# Designing a minibinder against an ArsR-type helix-turn-helix protein

A phenylalanine at the very end of the target chain is the most distinctive residue of this site, sitting in a loop beside a surface otherwise built from helices. The target is an HTH arsR-type domain-containing protein from Enterobacterales, and the binder is a helical design of 70 residues. All structures and binding effects here are predicted by computation, not measured.

Target sequence: MHDLSDEFQRANEAQFFLKSISNPSRLLILCALMKTPGLSNSEIATLCGLSVSSTSQYLVKMIDIGILERKKTGKEAHYSIKDERVIEVLTILKKIF

Starting binder: SSPEEQQGRASLAFLRAIFSLAAQRDERLAAAGSEEERERIKAEFSRRGSRAFETYESIMAFLEELEAAQ

Folding the sequences together gives this model.
């Protein structure tokens, strides 16, 4: 029975991940952080061509769902990819597409 | 099975297909003897990846239509 439960969990995670990166702005943010971990909101906004407000909204959501982590050092928060599987999948997708 | 379960299965199948294609691509590139052959291999696997994605999208669109027909 554990094999069937394991399959449902993996299917759930796959769908959750694909939904999370279906948004072009989220994908741009993830690619920027894959190249340079530890960027601030304003740096991400500049690199991705987004407003600081929109960037903040995407960052909050991606932290809430466990994709990103945030670390405050000094006056600004800095963001990195938390889930290593995100990096692996994005690397594979970039290789094929 | 529920629509959510079917969407999850389609998503998992797509990711597994893409990972499998990437492994096959790497194996083919390792055996290639020229840059011309490498470019053909890259193009082949890009097309196969696109077809896998189209299949995934068709399944997801079909599942959405089934829900909308309630």
């Amino acid at each position: 029975m554990h094999d069937l439960s394991d399959e449902f969990q993996r299917a759930n995670e796959a769908q959750f991940f694909l939904k999370s990166i279906s948004n072009p702005s989220r994908l741009l943010i993830l690619c920027a952080l894959m190249k340079t971990p530890g960027l601030s909101n304003s740096e991400i906004a500049t690199l991705c061509g987004l407003s600081v407000s929109s960037t903040s909204q995407y960052l909050v959501k991606m932290i809430d769902i466990g994709i990103l982590e945030r670390k405050k050092t000094g006056k600004e928060a800095h963001y990195s990819i938390k889930d290593e599987r995100v990096i692996e999948v994005l690397t594979i997708l970039k290789k094929i597409f | 099975s529920s629509p959510e379960e079917q969407q999850g299965r389609a998503s998992l199948a797509f990711l597994r297909a893409i990972f499998s294609l990437a492994a096959q691509r790497d194996e083919r590139l390792a055996a290639a003897g020229s840059e011309e052959e490498r470019e053909r291999i890259k193009a082949e696997f890009s097309r196969r990846g696109s077809r896998a994605f189209e299949t995934y999208e068709s399944i997801m669109a079909f599942l959405e239509e089934l829900e909308a027909a309630q």

Binder helix 1 supplies most of the starting interface, with some help from helix 2. Each step mutates the best design so far, the incumbent, and is compared with it.

## 1. I18L, S50H, F53L and I59T

Binder Ile18, in helix 1, packs against target Ile96 and Phe97. In helix 2, Ser50 and Phe53 only brush that phenylalanine, and Ile59 has no lasting contact. The set is computed to be favorable and becomes the incumbent.

The new His50 and Leu53 both pack on target Phe97, while binder Leu18 grazes target Ile92, Leu93, Ile96 and Phe97. Binder Arg16 loses its salt bridge to target Glu7. Better enclosure of the terminal ring may explain the gain, though no single mutation can take credit.

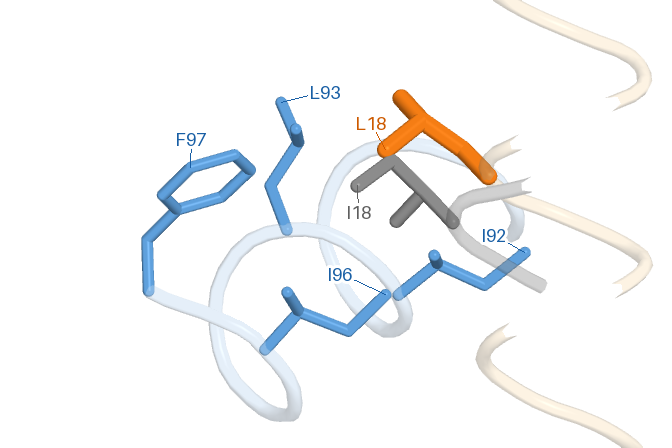
I18L beside target Ile92, Leu93, Ile96 and Phe97, with the old side chain gray, the new one orange and target residues blue. Throughout, dashed lines are the polar contacts of just the one model drawn; a bond that most other predictions lack is treated as absent in the text.

## 2. G8L

Binder Gly8, in helix 1, lightly touches target Ala11, Ala14 and Gln15. Leucine here is computed to be strongly unfavorable, and the incumbent stays. No reliable pose emerges, perhaps because the helices sit too close for a bulky, branched side chain.

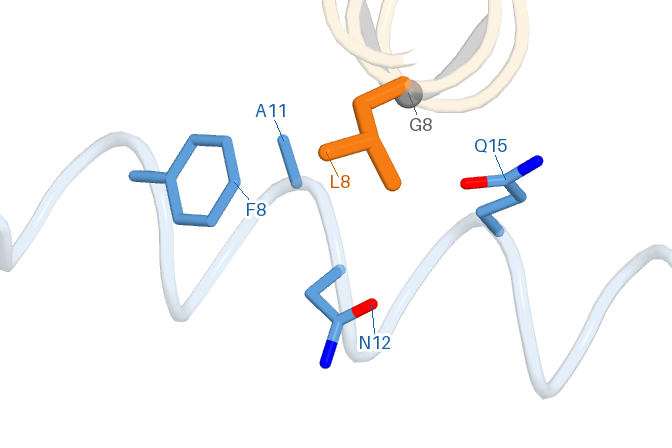
G8L with target Phe8, Ala11, Asn12 and Gln15.

## 3. G8P, L18I, H50S and T59I

Proline replaces the same glycine, and three earlier mutations are reversed: binder Leu18 grazes the target's C-terminal residues, His50 packs on target Phe97, and Thr59 has no steady partner. The result is computed to be about neutral, so nothing is kept.

Binder Pro8 packs against target Ala11, Asn12 and Gln15. Ile18 rests on target Phe97, which Ser50 only skims. Either the reversed mutations matter little or the compact proline offsets their loss.

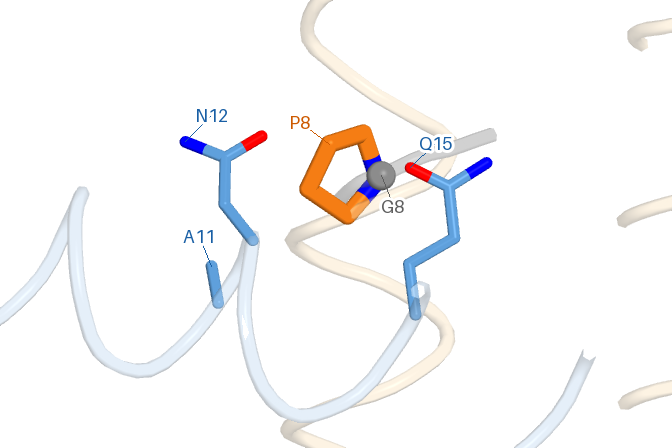
G8P with target Ala11, Asn12 and Gln15.

## 4. F14V, A22M and Y56F

Binder Phe14 and Tyr56 meet target Leu18 from different helices, and binder Ala22 lies against target Ile92. This trio is computed to be highly unfavorable and is dropped. The complex cannot be placed with confidence. Lost aromatic cover, crowding at position 22 or the missing hydroxyl could each be responsible.

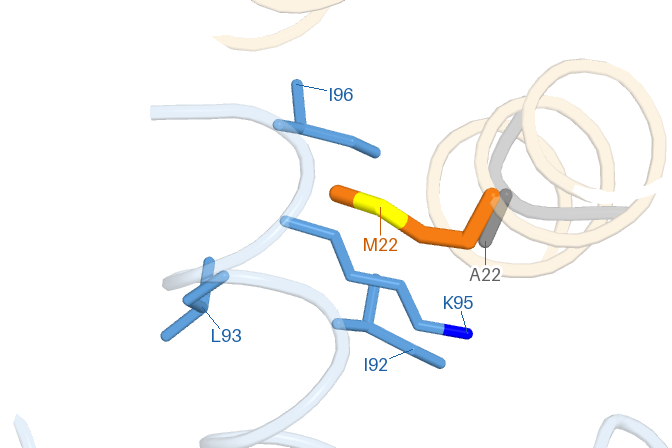
A22M, laid onto the incumbent's pose, with target Ile92, Leu93, Lys95 and Ile96.

## 5. Q7M

Binder Gln7, early in helix 1, hydrogen-bonds to target Gln15. Methionine is computed to make little difference, and the incumbent stands. Met7 only grazes that glutamine, while binder Leu15 picks up target Phe17. The hydrogen bond seems dispensable, as exposed ones often are because water competes for them.

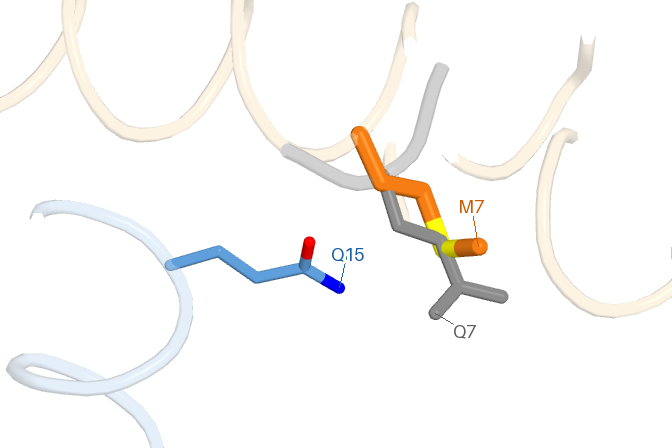
Q7M with target Gln15.

## 6. F19R

Binder Phe19, midway along helix 1, packs on target Val89 and Ile92. The swap is computed to be roughly neutral and is not adopted. Arg19 keeps the packing on target Ile92 and forms a salt bridge with target Glu88, which plausibly repays the lost contact with Val89.

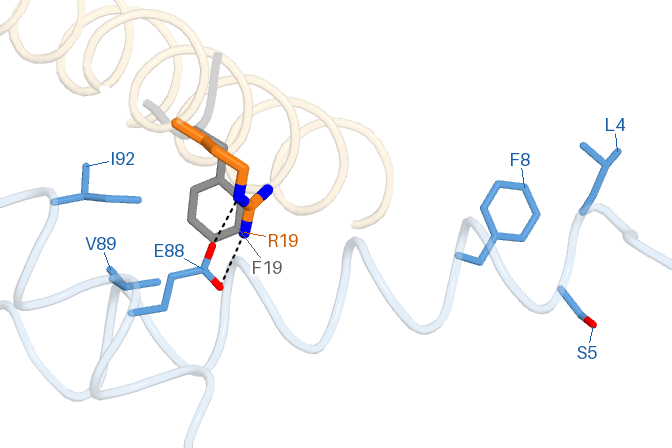
F19R with target Phe8, Glu88, Val89 and Ile92.

## 7. G8V, A22T, H50D and Y56F

Binder Gly8 skims the target's first helix, while Ala22, His50 and Tyr56 pack on target Ile92, Phe97 and Leu18, respectively. Together the mutations are computed to be very unfavorable, leaving the incumbent in place.

There is no trustworthy pose to inspect. Valine and threonine are β-branched and suit helices poorly, and aspartate is an unlikely partner for an aromatic face, but the causes cannot be separated.

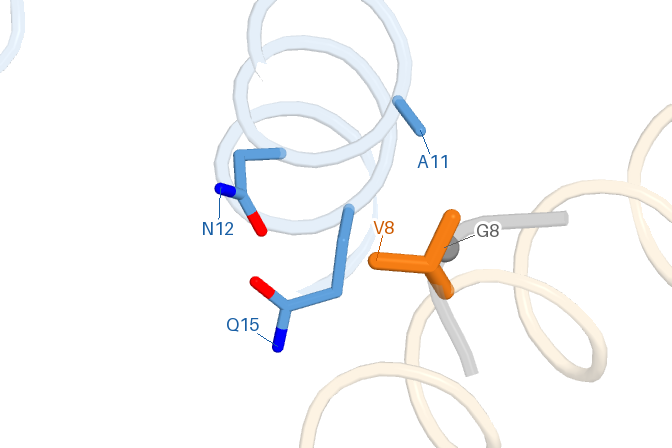
G8V with target Ala11, Asn12 and Gln15.

## 8. F19L

Binder Phe19, which covers target Val89 and Ile92, now becomes leucine. This is computed to be unfavorable, so phenylalanine stays. Leu19 packs against target Glu88 and Ile92. Like arginine it gives up Val89, but it offers no salt bridge in return, which probably explains the difference.

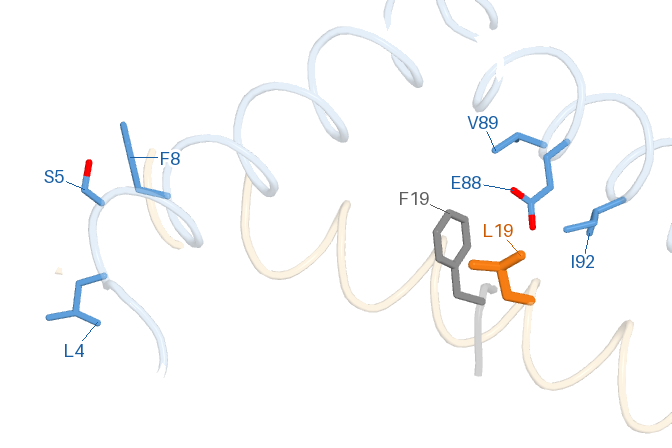
F19L with target Phe8, Glu88, Val89 and Ile92.

## 9. S11N

Binder Ser11, in helix 1, nestles against target Ala14 and Gln15. Asparagine is computed to be strongly unfavorable and is rejected. It keeps both contacts and also reaches target Leu18, so the contacts alone do not explain the loss. Pressing a larger polar group against nonpolar residues may be costly.

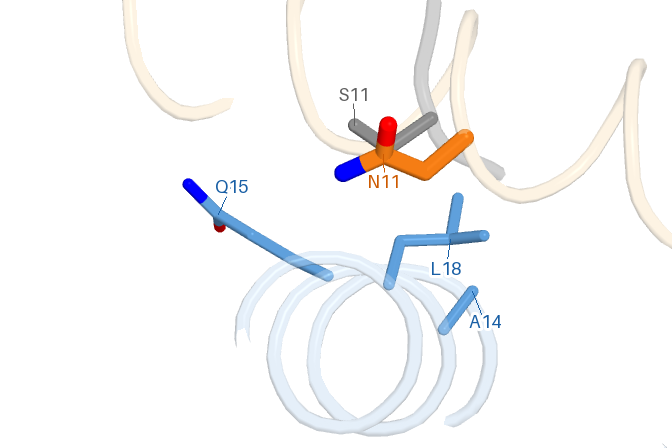
S11N with target Ala14, Gln15 and Leu18.

## 10. G8R

Arginine takes the place of binder Gly8 and its faint contacts with target Ala11, Ala14 and Gln15. The change is computed to be unfavorable, and the incumbent holds.

Arg8 packs on target Ala11, Asn12 and Gln15 and hydrogen-bonds to Asn12, while binder Arg16 regains its bridge to target Glu7. The added contacts do not account for a loss, though confining a long, flexible chain might.

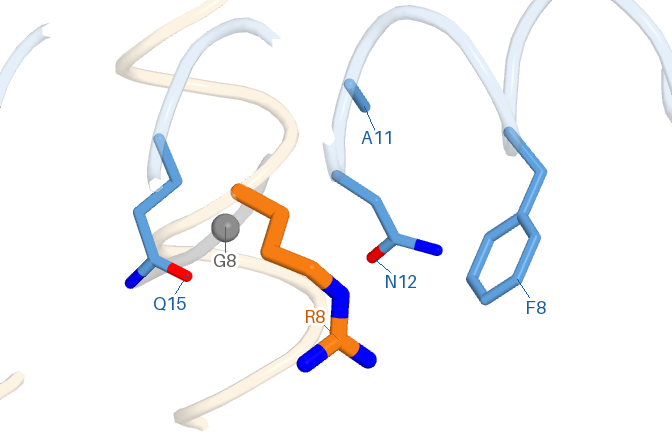
G8R with target Phe8, Ala11, Asn12 and Gln15.

## 11. L53T

Binder Leu53 packs on target Phe97 from helix 2. Threonine is computed to be severely unfavorable, so leucine remains. No dependable pose is found. A shorter, more polar, β-branched residue likely covers the ring poorly and may also weaken the helix.

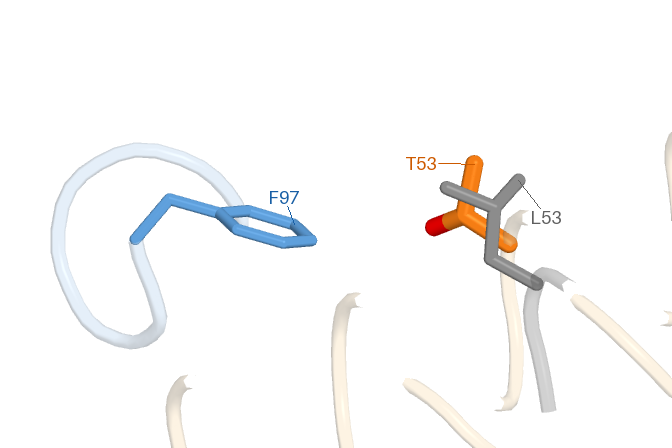
L53T with target Phe97.

## 12. G8V, D26E, K42E and M60Y

Binder Gly8 and Met60 both brush target Gln15, binder Asp26 forms a salt bridge with target Lys95, and binder Lys42 has no steady contact. The combination is computed to be highly unfavorable and is discarded. Its binding mode is unresolved. Valine at position 8, shared with step 7, is a suspect but is never tested alone.

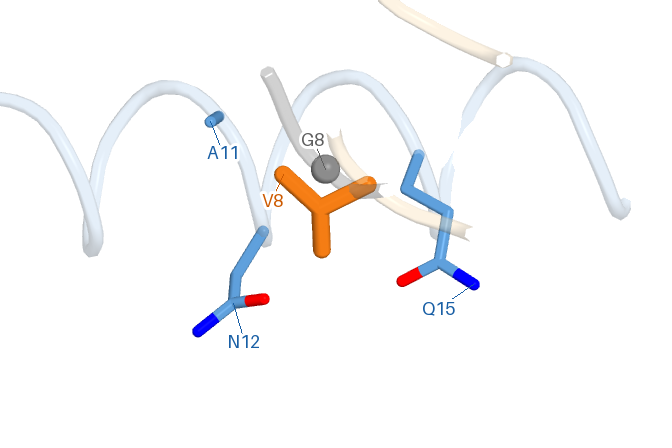
G8V with target Ala11, Asn12 and Gln15.

## 13. R25D

Binder Arg25, late in helix 1, packs against target Lys95. Although aspartate would complement the lysine's charge, it is computed to be strongly unfavorable and is not kept. No convincing pose results. Arginine may contribute through its long aliphatic stem or by stabilizing the binder's own fold.

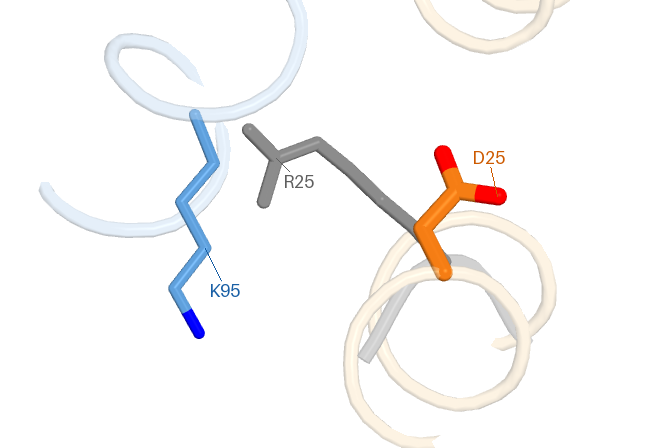
R25D, laid onto the incumbent's pose, with target Lys95.

## 14. L15P

Binder Leu15 sits centrally, against target Ala14, Leu18 and Val89. Proline is computed to be very unfavorable, and the incumbent is unchanged. The model finds no reliable pose, probably because proline both removes hydrophobic packing and breaks the backbone hydrogen bonding in the middle of helix 1.

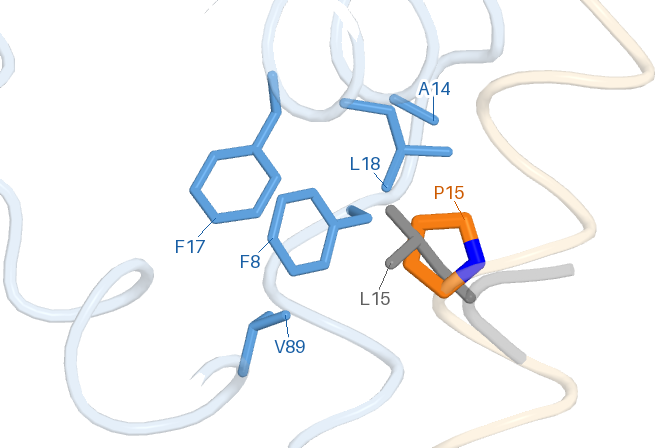
L15P, laid onto the incumbent's pose, with target Ala14, Phe17, Leu18 and Val89.

## 15. L12I, F19E and R25E

Binder Leu12 packs on target Ala11 and Ala14, Phe19 on target Val89 and Ile92, and Arg25 on target Lys95. This set is computed to be severely unfavorable and is abandoned. The pose is uncertain, but Glu19 could repel target Glu88, and position 25 again turns acidic. The role of Ile12 is unknown.

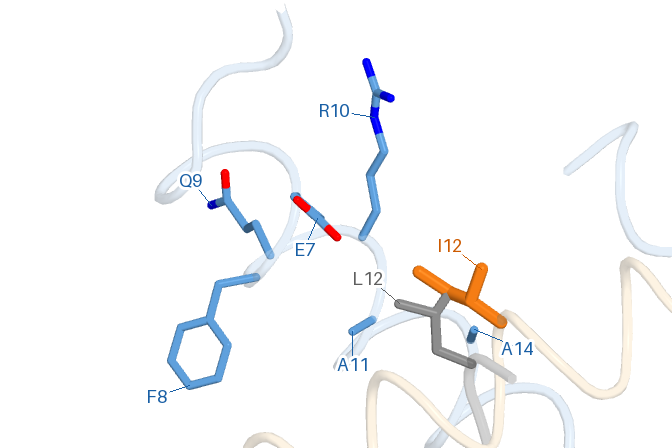
L12I with target Glu7, Arg10, Ala11 and Ala14.

## 16. Q7M, G8A and F19R

Binder Gln7 hydrogen-bonds to target Gln15, Gly8 skims the same helix, and Phe19 covers target Val89 and Ile92. The three mutations are computed to be favorable, giving a new incumbent.

Ala8 packs on target Ala11 and Asn12, Met7 grazes target Gln15, and Arg19 pairs with target Glu88 while resting on Ile92. Q7M and F19R are each neutral alone, which points to alanine, a small residue that favors helices. A combined effect remains possible.

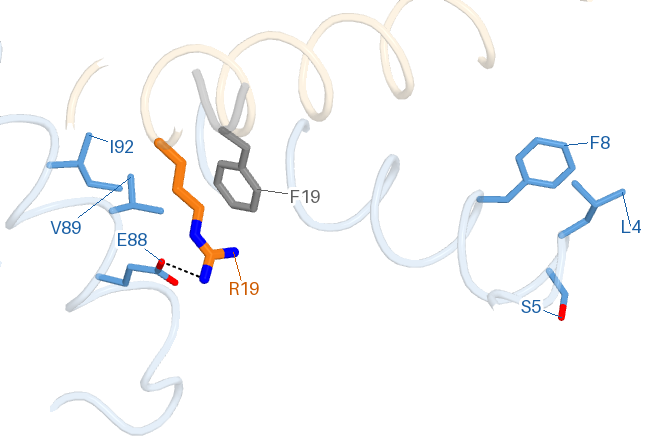
F19R with target Phe8, Glu88, Val89 and Ile92.

## 17. A8E, R9A and L21F

In binder helix 1, Ala8 packs on target Ala11 and Asn12, Arg9 lies against target Phe8, and Leu21 brushes target Ile96. These mutations are computed to be unfavorable, so none carries forward.

Glu8 adds contact with target Gln15, Ala9 only grazes target Ala11, and Phe21 still just brushes target Ile96. Binder Phe14 also loses target Leu18. Reduced packing on target Phe8 and Leu18 may be the cost.

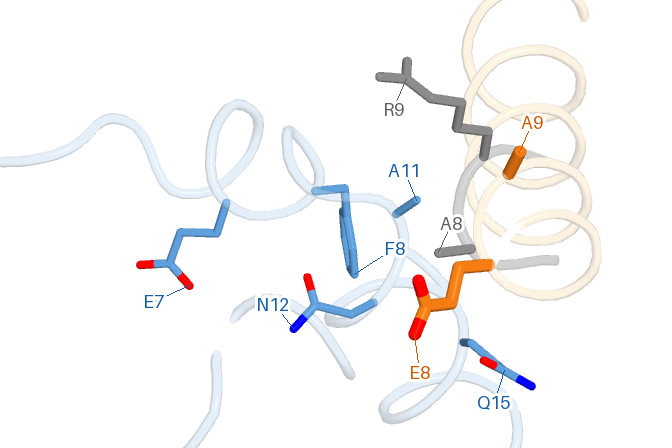
A8E and R9A with target Glu7, Phe8, Ala11, Asn12 and Gln15.

## 18. R9F

Binder Arg9, resting on target Phe8, changes alone. Phenylalanine is computed to be favorable and joins the incumbent. It packs on target Glu7, Phe8 and Ala11, and binder Leu12 also reaches target Glu7. A rigid aromatic ring likely covers this patch better than a flexible, charged chain.

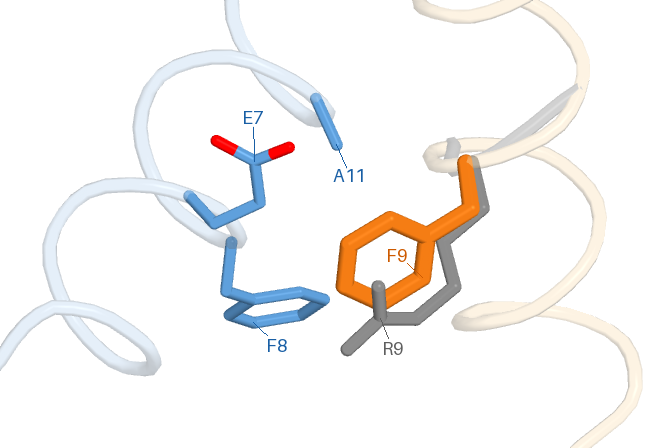
R9F with target Glu7, Phe8 and Ala11.

## 19. A31R, F45I and E57K

Binder Ala31 and Glu57 have no lasting target contacts, and Phe45, in helix 2, grazes target Ile96. The set is computed to be essentially neutral, and the incumbent stays. Arg31 and Lys57 likewise find no partner. Binder Ile45, Leu18 and Leu21 now pack on target Ile96, with no evident net benefit.

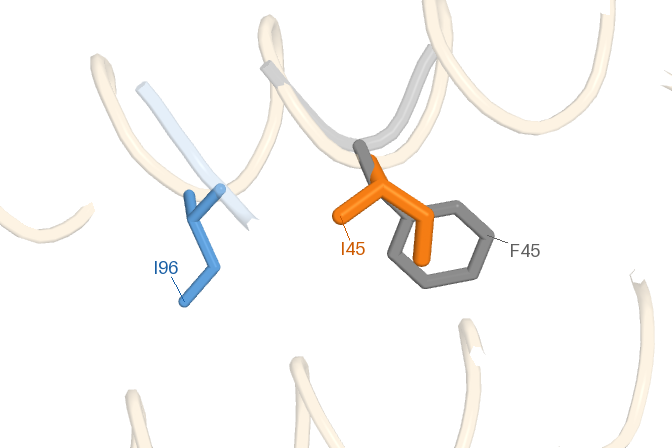
F45I with target Ile96.

## What the predictions favor

The best design is the one from step 18, carrying Q7M, G8A, R9F, I18L, F19R, S50H, F53L and I59T. It is computed to be far more favorable than the start, with a confidently predicted interface.

Final binder: SSPEEQMAFASLAFLRALRSLAAQRDERLAAAGSEEERERIKAEFSRRGHRALETYESTMAFLEELEAAQ

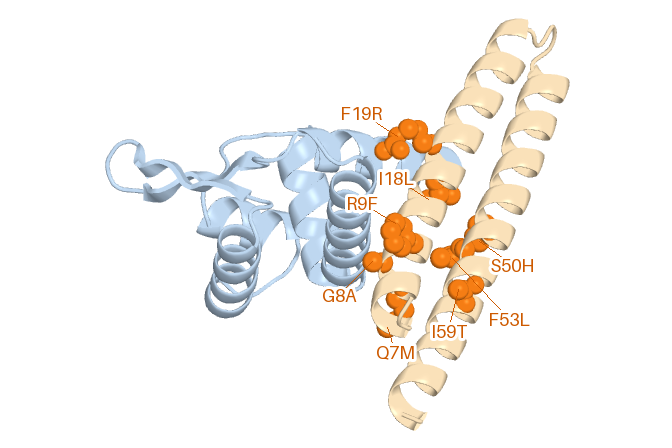
The final complex, with the target pale blue, the binder pale orange and side chains that differ from the start as orange spheres.

Along the target's first helix, the predictions favor an aromatic residue at binder position 9 against target Phe8, and small residues at positions 8 and 11, where the best design has alanine and serine. Binder Leu12 and Leu15 cover target Ala14, while Phe14, Leu15 and Tyr56 gather around target Leu18.

At the target's C-terminal end, Phe97 is met by binder Leu18, His50 and Leu53, with the clearest evidence for a sizable hydrophobic residue at 53. Binder Ser46 hydrogen-bonds to the backbone of target Ile96. Position 19 suits either phenylalanine packing on target Val89 and Ile92 or arginine pairing with target Glu88. Binder Arg25 and Asp26 meet target Lys95.

The predictions argue against long or branched side chains at binder position 8, asparagine at 11, proline at 15, leucine at 19, acidic residues at 25 and threonine at 53. Overall, they favor intact helices, compact residues where the chains run close, and hydrophobic cover for the target's Phe8 and Phe97.